# Substitutions in a nanobody against LptA

The target is LptA, a bacterial protein that helps carry lipopolysaccharide across the periplasm.

Target sequence: MKRNKIIACCWALLTSCCCTTLWALESDADQPITIDSNTATYDDATSTSIYTGNVISIQGTIRVNSDKLVVYFLDGEADKLVFTGNKAKFKQTPSVGAEDVTGEALTGEYYPKKNLLVLIKEATVWQGNGTYSSDYIEYNSKSSVVKAGDNSTDAKRVHVLLKPKQKTPNDTGLKTDSKKNDDTSGKTSDQNLQ

Starting nanobody (VHH): EVQLLESGGGEVQPGGSLRLSCAASGFTFRIGKMSWYRQAPGKQREWVSTIGFNGSTKYAESVKGRFTISRDNAKNTLYLQMSSLRAEDTAVYYCAAQVFDWDTVKLIDYWGQGTLVTVKP

Structure prediction before any mutation:
Amino acid sequence: MKRNKIIACCWALLTSCCCTTLWALESDADQPITIDSNTATYDDATSTSIYTGNVISIQGTIRVNSDKLVVYFLDGEADKLVFTGNKAKFKQTPSVGAEDVTGEALTGEYYPKKNLLVLIKEATVWQGNGTYSSDYIEYNSKSSVVKAGDNSTDAKRVHVLLKPKQKTPNDTGLKTDSKKNDDTSGKTSDQNLQ
Amino acid sequence: EVQLLESGGGEVQPGGSLRLSCAASGFTFRIGKMSWYRQAPGKQREWVSTIGFNGSTKYAESVKGRFTISRDNAKNTLYLQMSSLRAEDTAVYYCAAQVFDWDTVKLIDYWGQGTLVTVKP
Repeated sequence: MKRNKIIACCWALLTSCCCTTLWALESDADQPITIDSNTATYDDATSTSIYTGNVISIQGTIRVNSDKLVVYFLDGEADKLVFTGNKAKFKQTPSVGAEDVTGEALTGEYYPKKNLLVLIKEATVWQGNGTYSSDYIEYNSKSSVVKAGDNSTDAKRVHVLLKPKQKTPNDTGLKTDSKKNDDTSGKTSDQNLQ
Repeated sequence: EVQLLESGGGEVQPGGSLRLSCAASGFTFRIGKMSWYRQAPGKQREWVSTIGFNGSTKYAESVKGRFTISRDNAKNTLYLQMSSLRAEDTAVYYCAAQVFDWDTVKLIDYWGQGTLVTVKP
């Protein structure tokens, strides 16, 4: 009374059709924005919505946690989201199966129509084996490109940590499972889902 | 369904007065930013006046001092008191509402069908 391989093949064919439709997903910037917070107000004089207290903002795979969020509108759509906290923190899954990109700063500015996240003051981004620290970091949420630093006269230096790939030794027993490490070069996870 | 129904249009002599009304339904009126627009024949629609849900008012320069916007939240009604009317005020006047939608995080605009105001030359 065991599951057979023929059933698995039929499931694979069905999931292949579903996977094809899933590959047609729109980018994060095309998804609805949801916001959860302790308080929320709308200021009609400035046409801004203001959220405070354990703020969680989600658009597709982009998640931001902050203390405060201000949303600015252009043509009725969210145009700029300004996050503040100690620290505001973001996460994104840039493509199917890719490792998450994460980051933090005292201030974040998200521009959905530009696919741009700007991290300001005490900014750090973790992407793959790399850690990027600066007072100014731009992250493109569509191309997964990180640009750190600015050209200001008082700009602090960019700090980068690149970890080598580690073999997982050892030593939870007598296993000889020293797994092959993947090459750390040539990430293709930055491909767009357009 | 959101509806904005304008009334109070008609013909007047230069220097005369009219009061336009806009009856609103289908949304929470007290939180809407309410406006009047107008469109003269052959011209683009132009902004006339806005009243925020906190009662603040703004006017186009061409109508400042002659027109008064007001709202009655108990009656869900927007008003435009027009005085010292001129030939160039001849237009179809539209009621508009802008409402922030908390569920979609969007600003949504609603429009009425308009009421004609004619100021005889």

All structures and binding outcomes here are computed, and none has been tested experimentally. Numbering is sequential along each chain, not by an antibody scheme.

The starting design sits mainly on the target's strands through CDR3, where binder F100, W102, V105 and L107 cover a patch around target Y42 and F73. Binder K106 pairs with target E77, while binder K33 (CDR1) and F53 (CDR2) meet the target loop at D44. Each step makes substitutions in the template, the best binder so far.

## Step 1: N54H+K106N

Binder N54 in CDR2 grazes target D44, and binder K106 forms a salt bridge with target E77. When both substitutions are introduced, the predicted complex is weaker, so the template stays. No reliable pose emerges, but losing the charge pair is a plausible cost.

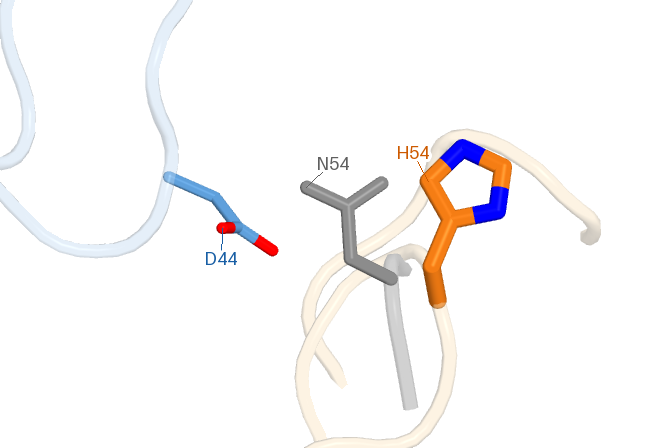
N54H overlaid on the template's pose near target D44, with the old side chain gray, the new one orange and target residues blue. In every panel, a dashed line is a polar contact in that particular model; the text counts only contacts that most of the models share.

## Step 2: N54R+F100L+V105A+L107F

Besides N54, this changes three CDR3 residues that all rest against target F73. Judged against the template, the set confers diminished predicted binding and is dropped. Its placement is uncertain, though smaller side chains at binder 100 and 105 may leave the patch underfilled.

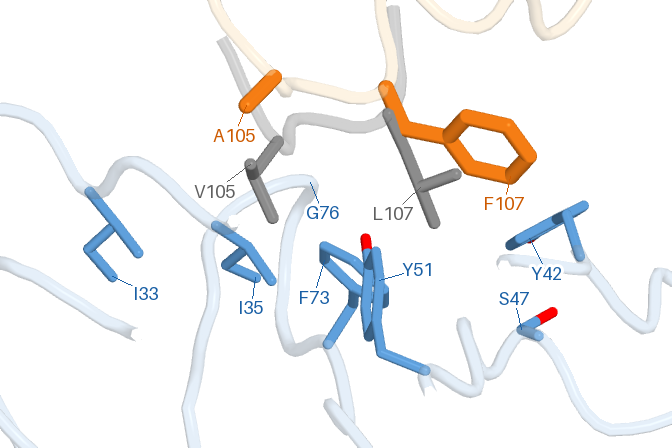
V105A+L107F overlaid on the template's pose near target I35, Y42, F73 and G76.

## Step 3: F100L+K106N

Binder F100 lies against target Y42, S49 and F73, and binder K106 pairs with target E77. F100L+K106N on the binder: predicted binding down versus the template, which stays. Without a dependable pose, the lost ring and the lost charge are both suspects.

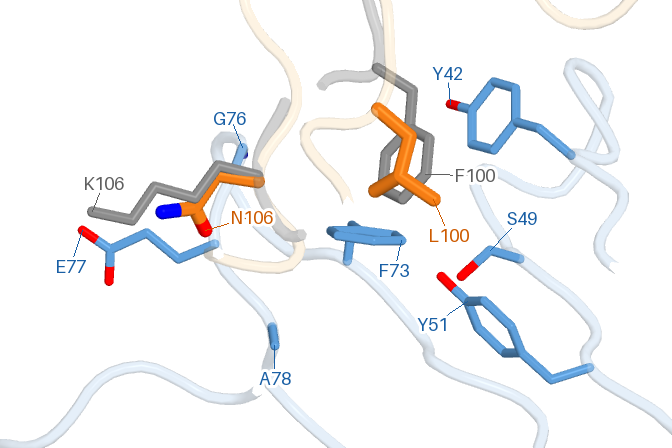
F100L+K106N beside target Y42, S49, F73 and E77.

## Step 4: K33L+F53N+Q98D+L107I

Binder K33 hydrogen-bonds to target D44 and S47, and binder Q98 in CDR3 brushes that serine. Binder F53 and L107 both contact target Y42. Once these substitutions are made, the binder is expected to grip more loosely than the template, which is kept. No pose is convincing, but leucine cannot reproduce lysine's side-chain hydrogen bonds, which may contribute.

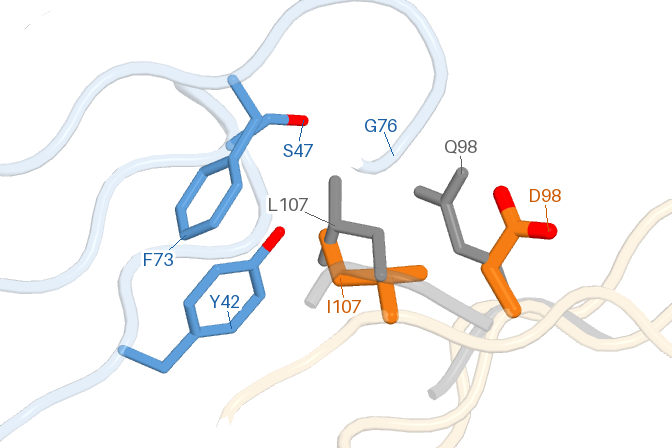
Q98D+L107I overlaid on the template's pose near target Y42, S47, F73 and G76.

## Step 5: N54S+F100V+T104S+V105L

Binder N54 and T104 only skim target D44 and I33, respectively, whereas binder F100 and V105 press on target F73. If we introduce this set, the prediction is looser binding, and the template stays. The geometry is unresolved; reshaping two hydrophobic side chains may spoil their fit.

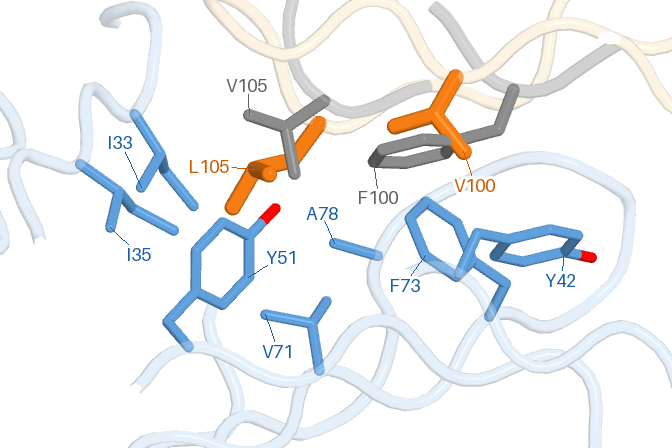
F100V+V105L beside target I35, Y42, Y51 and F73.

## Step 6: I31D+K33R+Q98R+W102F

Binder I31 in CDR1 has no lasting contact, binder K33 and Q98 lie by target S47, and binder W102 spans target A40, T41, Y42 and Y51. For this variant, predicted binding strength shrinks, so it is dropped. The smaller ring may cover less surface, but no trustworthy pose supports a single cause.

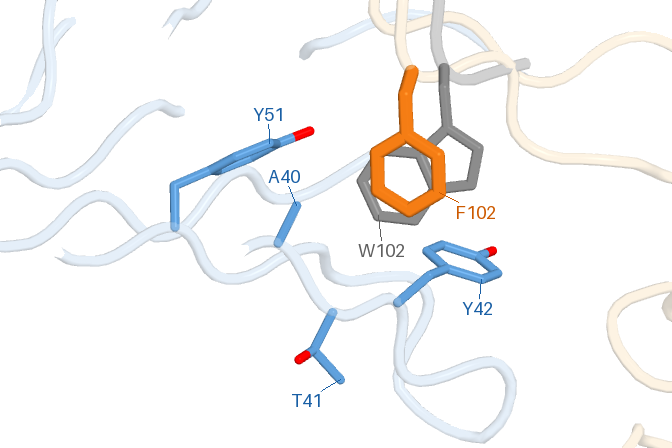
W102F beside target A40, T41, Y42 and Y51.

## Step 7: F100L+L107H

Both original residues contact target Y42 and F73, and binder L107 shares a backbone hydrogen bond with target G76. When F100L+L107H is introduced, the modelled complex is weaker, and the template stays. The pose is uncertain, though polar histidine may suit this aromatic patch poorly.

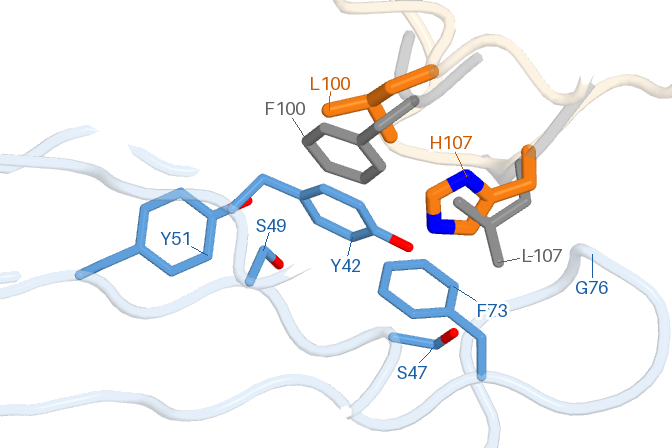
F100L+L107H overlaid on the template's pose near target Y42, F73 and G76.

## Step 8: G52L

Binder G52 in CDR2 has no side chain and hardly reaches target D44. Judged against the template, G52L confers greatly improved predicted binding and is carried forward.

The leucine rests against target D44 and A45. It probably fills space that glycine leaves empty beside the loop, and it may also stiffen CDR2. As the only substitution, it earns the credit.

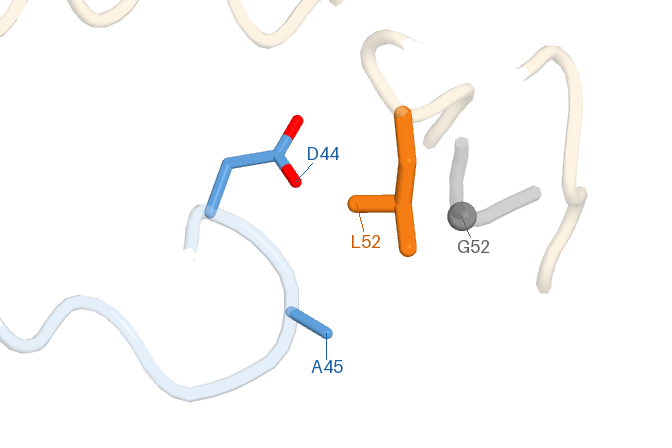
G52L beside target D44 and A45.

## Step 9: L52Y+V105N

Binder L52 meets target D44 and A45, while binder V105 meets target I35 and F73. L52Y+V105N on the binder: predicted binding sharply down versus the template, which stays. There is no reliable pose. A polar amide between hydrophobic residues is a likely penalty, though the bulkier tyrosine may contribute.

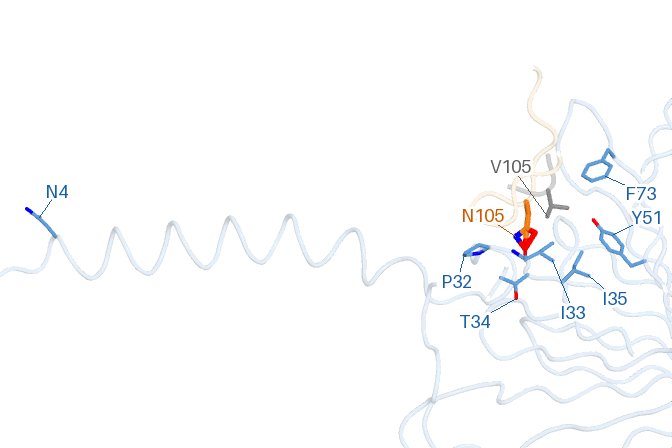
V105N beside target I33, I35, Y51 and F73.

## Step 10: Q98R

Binder Q98 now lightly touches target Y42 and S47. Once Q98R is made, the binder is predicted to grip more loosely than the template, which is kept. The arginine only grazes target S47, so it may bring bulk and charge without a compensating bond in this setting.

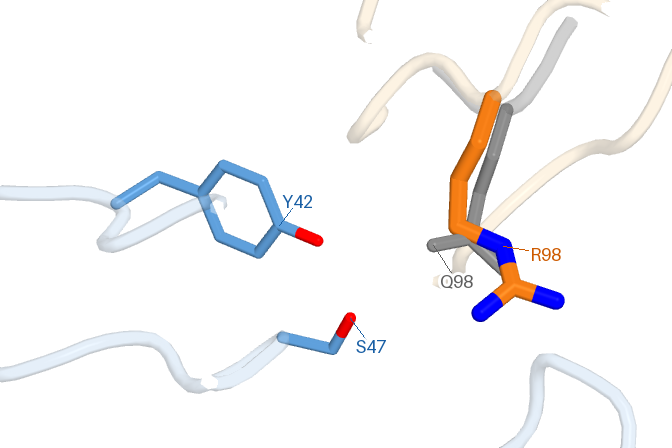
Q98R beside target Y42 and S47.

## Step 11: W102D+D103L

Binder W102 covers the strand surface around target Y42 and Y51, while neighbouring binder D103 skims target R3. If we introduce both substitutions, the prediction is much looser binding, so the template stays. No pose is dependable, but trading a large ring for a small acid probably removes substantial packing.

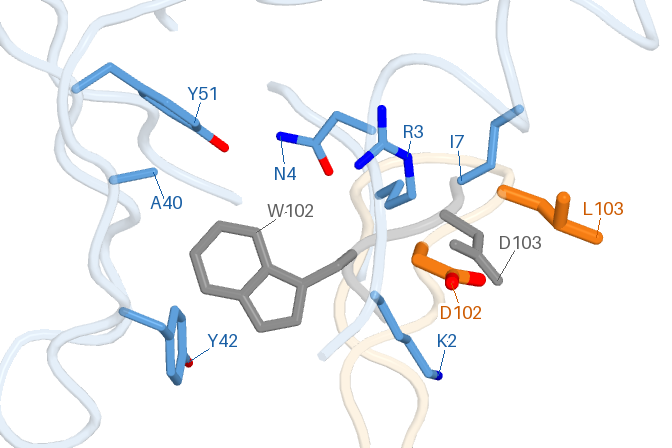
W102D+D103L overlaid on the template's pose near target R3, A40, Y42 and Y51.

## Step 12: F53D+W102Y

Binder F53 lies against target Y42 and D44, and binder W102 also contacts that tyrosine. For this variant, computed binding strength shrinks greatly, and it is dropped. Its placement is unclear. The new aspartate may repel target D44, and tyrosine offers less surface than tryptophan.

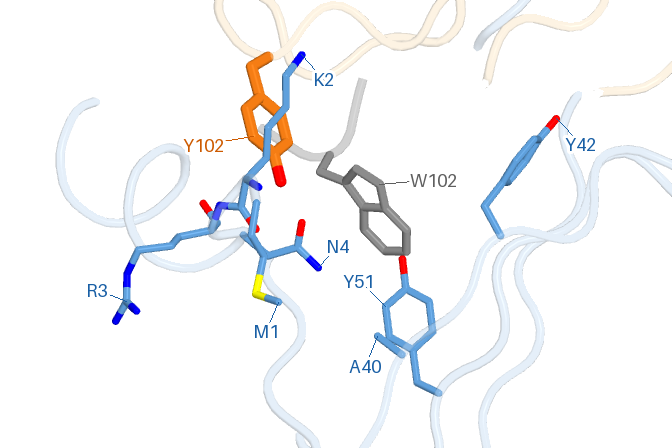
W102Y overlaid on the template's pose near target A40, Y42 and Y51.

## Step 13: L52H+F53Y+W102T+K106M

Binder L52 and F53 hold the target's D44 loop, binder W102 covers its strands, and binder K106 pairs with target E77. When this set is introduced, the predicted complex is far weaker, so the template stays. No convincing pose results, perhaps because ring packing and the salt bridge are lost together.

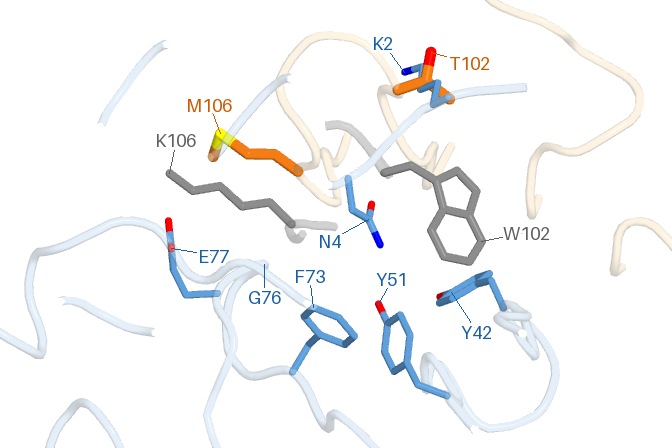
W102T+K106M overlaid on the template's pose near target Y42, Y51, F73 and E77.

## Step 14: K33R+F53L+D103E+K106R

Binder K33 and F53 engage target D44, binder D103 skims target R3, and binder K106 both leans on and pairs with target E77. Judged against the template, this set confers improved predicted binding and is carried forward.

Binder R33 keeps lysine's contacts and adds a hydrogen bond from its backbone to target D44. Binder L53 loses the ring's packing but retains the backbone bond to that aspartate. Binder R106 keeps only the salt bridge, binder E103 has no stable contact, and binder Q98 gains a hydrogen bond to target Y42. The added bonds may outweigh the lost packing, but no substitution is isolated.

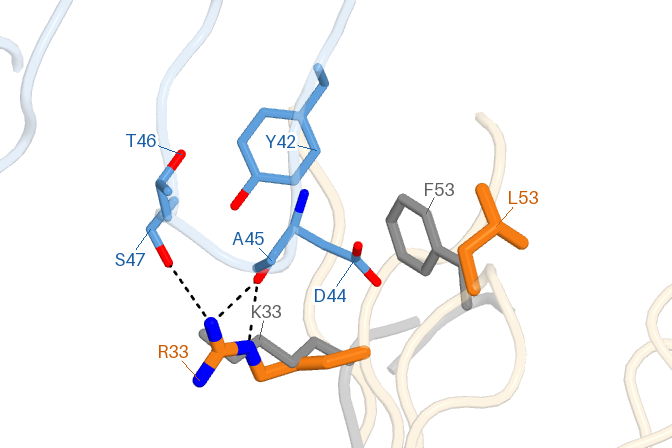
K33R+F53L beside target Y42, D44, A45 and S47.

## Step 15: Q98R+R106K

Binder Q98 hydrogen-bonds to target Y42, and binder R106 pairs with target E77. Q98R+R106K on the binder: predicted binding up versus the template, and both are carried forward.

Binder R98 hydrogen-bonds to target S47, and the restored lysine regains packing against target E77 while keeping the salt bridge. Target D44 gains a salt bridge with binder R33 but loses its packing with binder L52. Since Q98R alone is unfavorable in step 10, either its changed surroundings now suit it or the lysine supplies the gain.

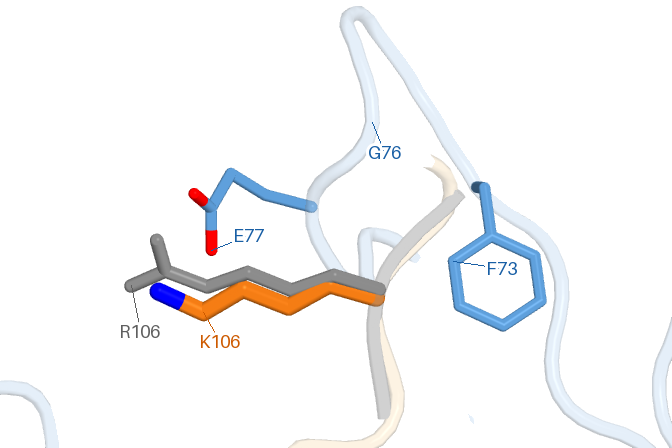
R106K beside target F73, G76 and E77.

## Step 16: G32A+L52Y+W102F+I108L

Binder G32 brushes target D44, binder L52 rests on target A45, and binder W102 reaches from target A40 to Y51. Binder I108 has no lasting contact. Once these substitutions are made, the binder is expected to grip more loosely than the template, which is kept.

Binder Y52 contacts target D44 and A45, but binder F102 misses target Y51, and binder A32 and L108 make no steady contact. Binder R33 loses its salt bridge and some hydrogen bonding to the target loop. Reduced strand coverage and a disturbed loop interface could each explain the decline.

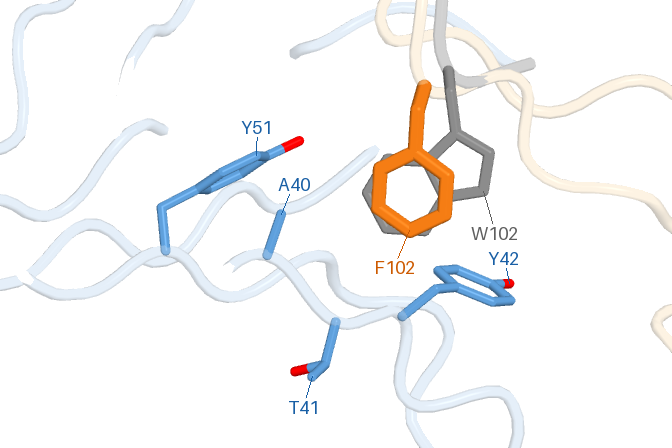
W102F beside target A40, T41, Y42 and Y51.

## The final design and what LptA wants

The best design is the template from step 15. It carries K33R+G52L+F53L+Q98R+D103E and is predicted to bind far better than the start, with a confidently modelled interface.

Final sequence: EVQLLESGGGEVQPGGSLRLSCAASGFTFRIGRMSWYRQAPGKQREWVSTILLNGSTKYAESVKGRFTISRDNAKNTLYLQMSSLRAEDTAVYYCAARVFDWETVKLIDYWGQGTLVTVKP

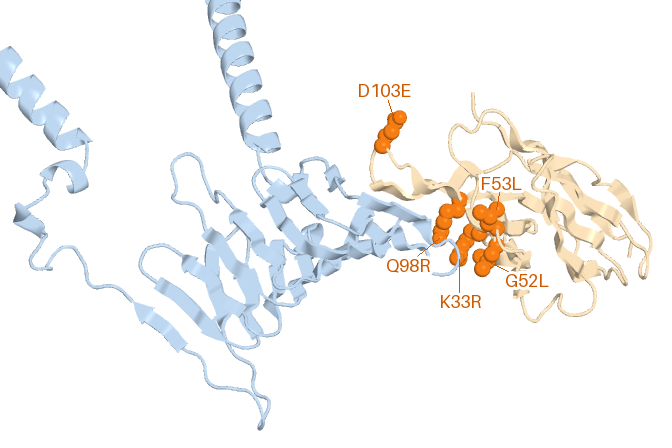
The final complex, with the target pale blue, the binder pale orange and side chains that differ from the start as orange spheres.

On the target's strands, the predictions favor a hydrophobic CDR3: aromatic F100 and W102 with aliphatic V105 and L107, together covering target I35, Y42, Y51 and F73. They also favor a positive residue at binder 106 facing target E77, where lysine adds packing that arginine lacks.

At the target's D44–A45 loop, leucine at binder 52 has the clearest support. The best design also places arginine at binder 33 for charge pairing and hydrogen bonds, and keeps a backbone bond from binder 53, where a ring is dispensable. Arginine at binder 98 can bond to target S47 but is not favorable in every setting.

The predictions disfavor variants that shrink binder F100 or W102, put polar residues at binder 105 or 107, neutralize binder 106, or place an acid at binder 53 beside target D44. These warnings come from combined substitutions, so the cost of each alone is an inference.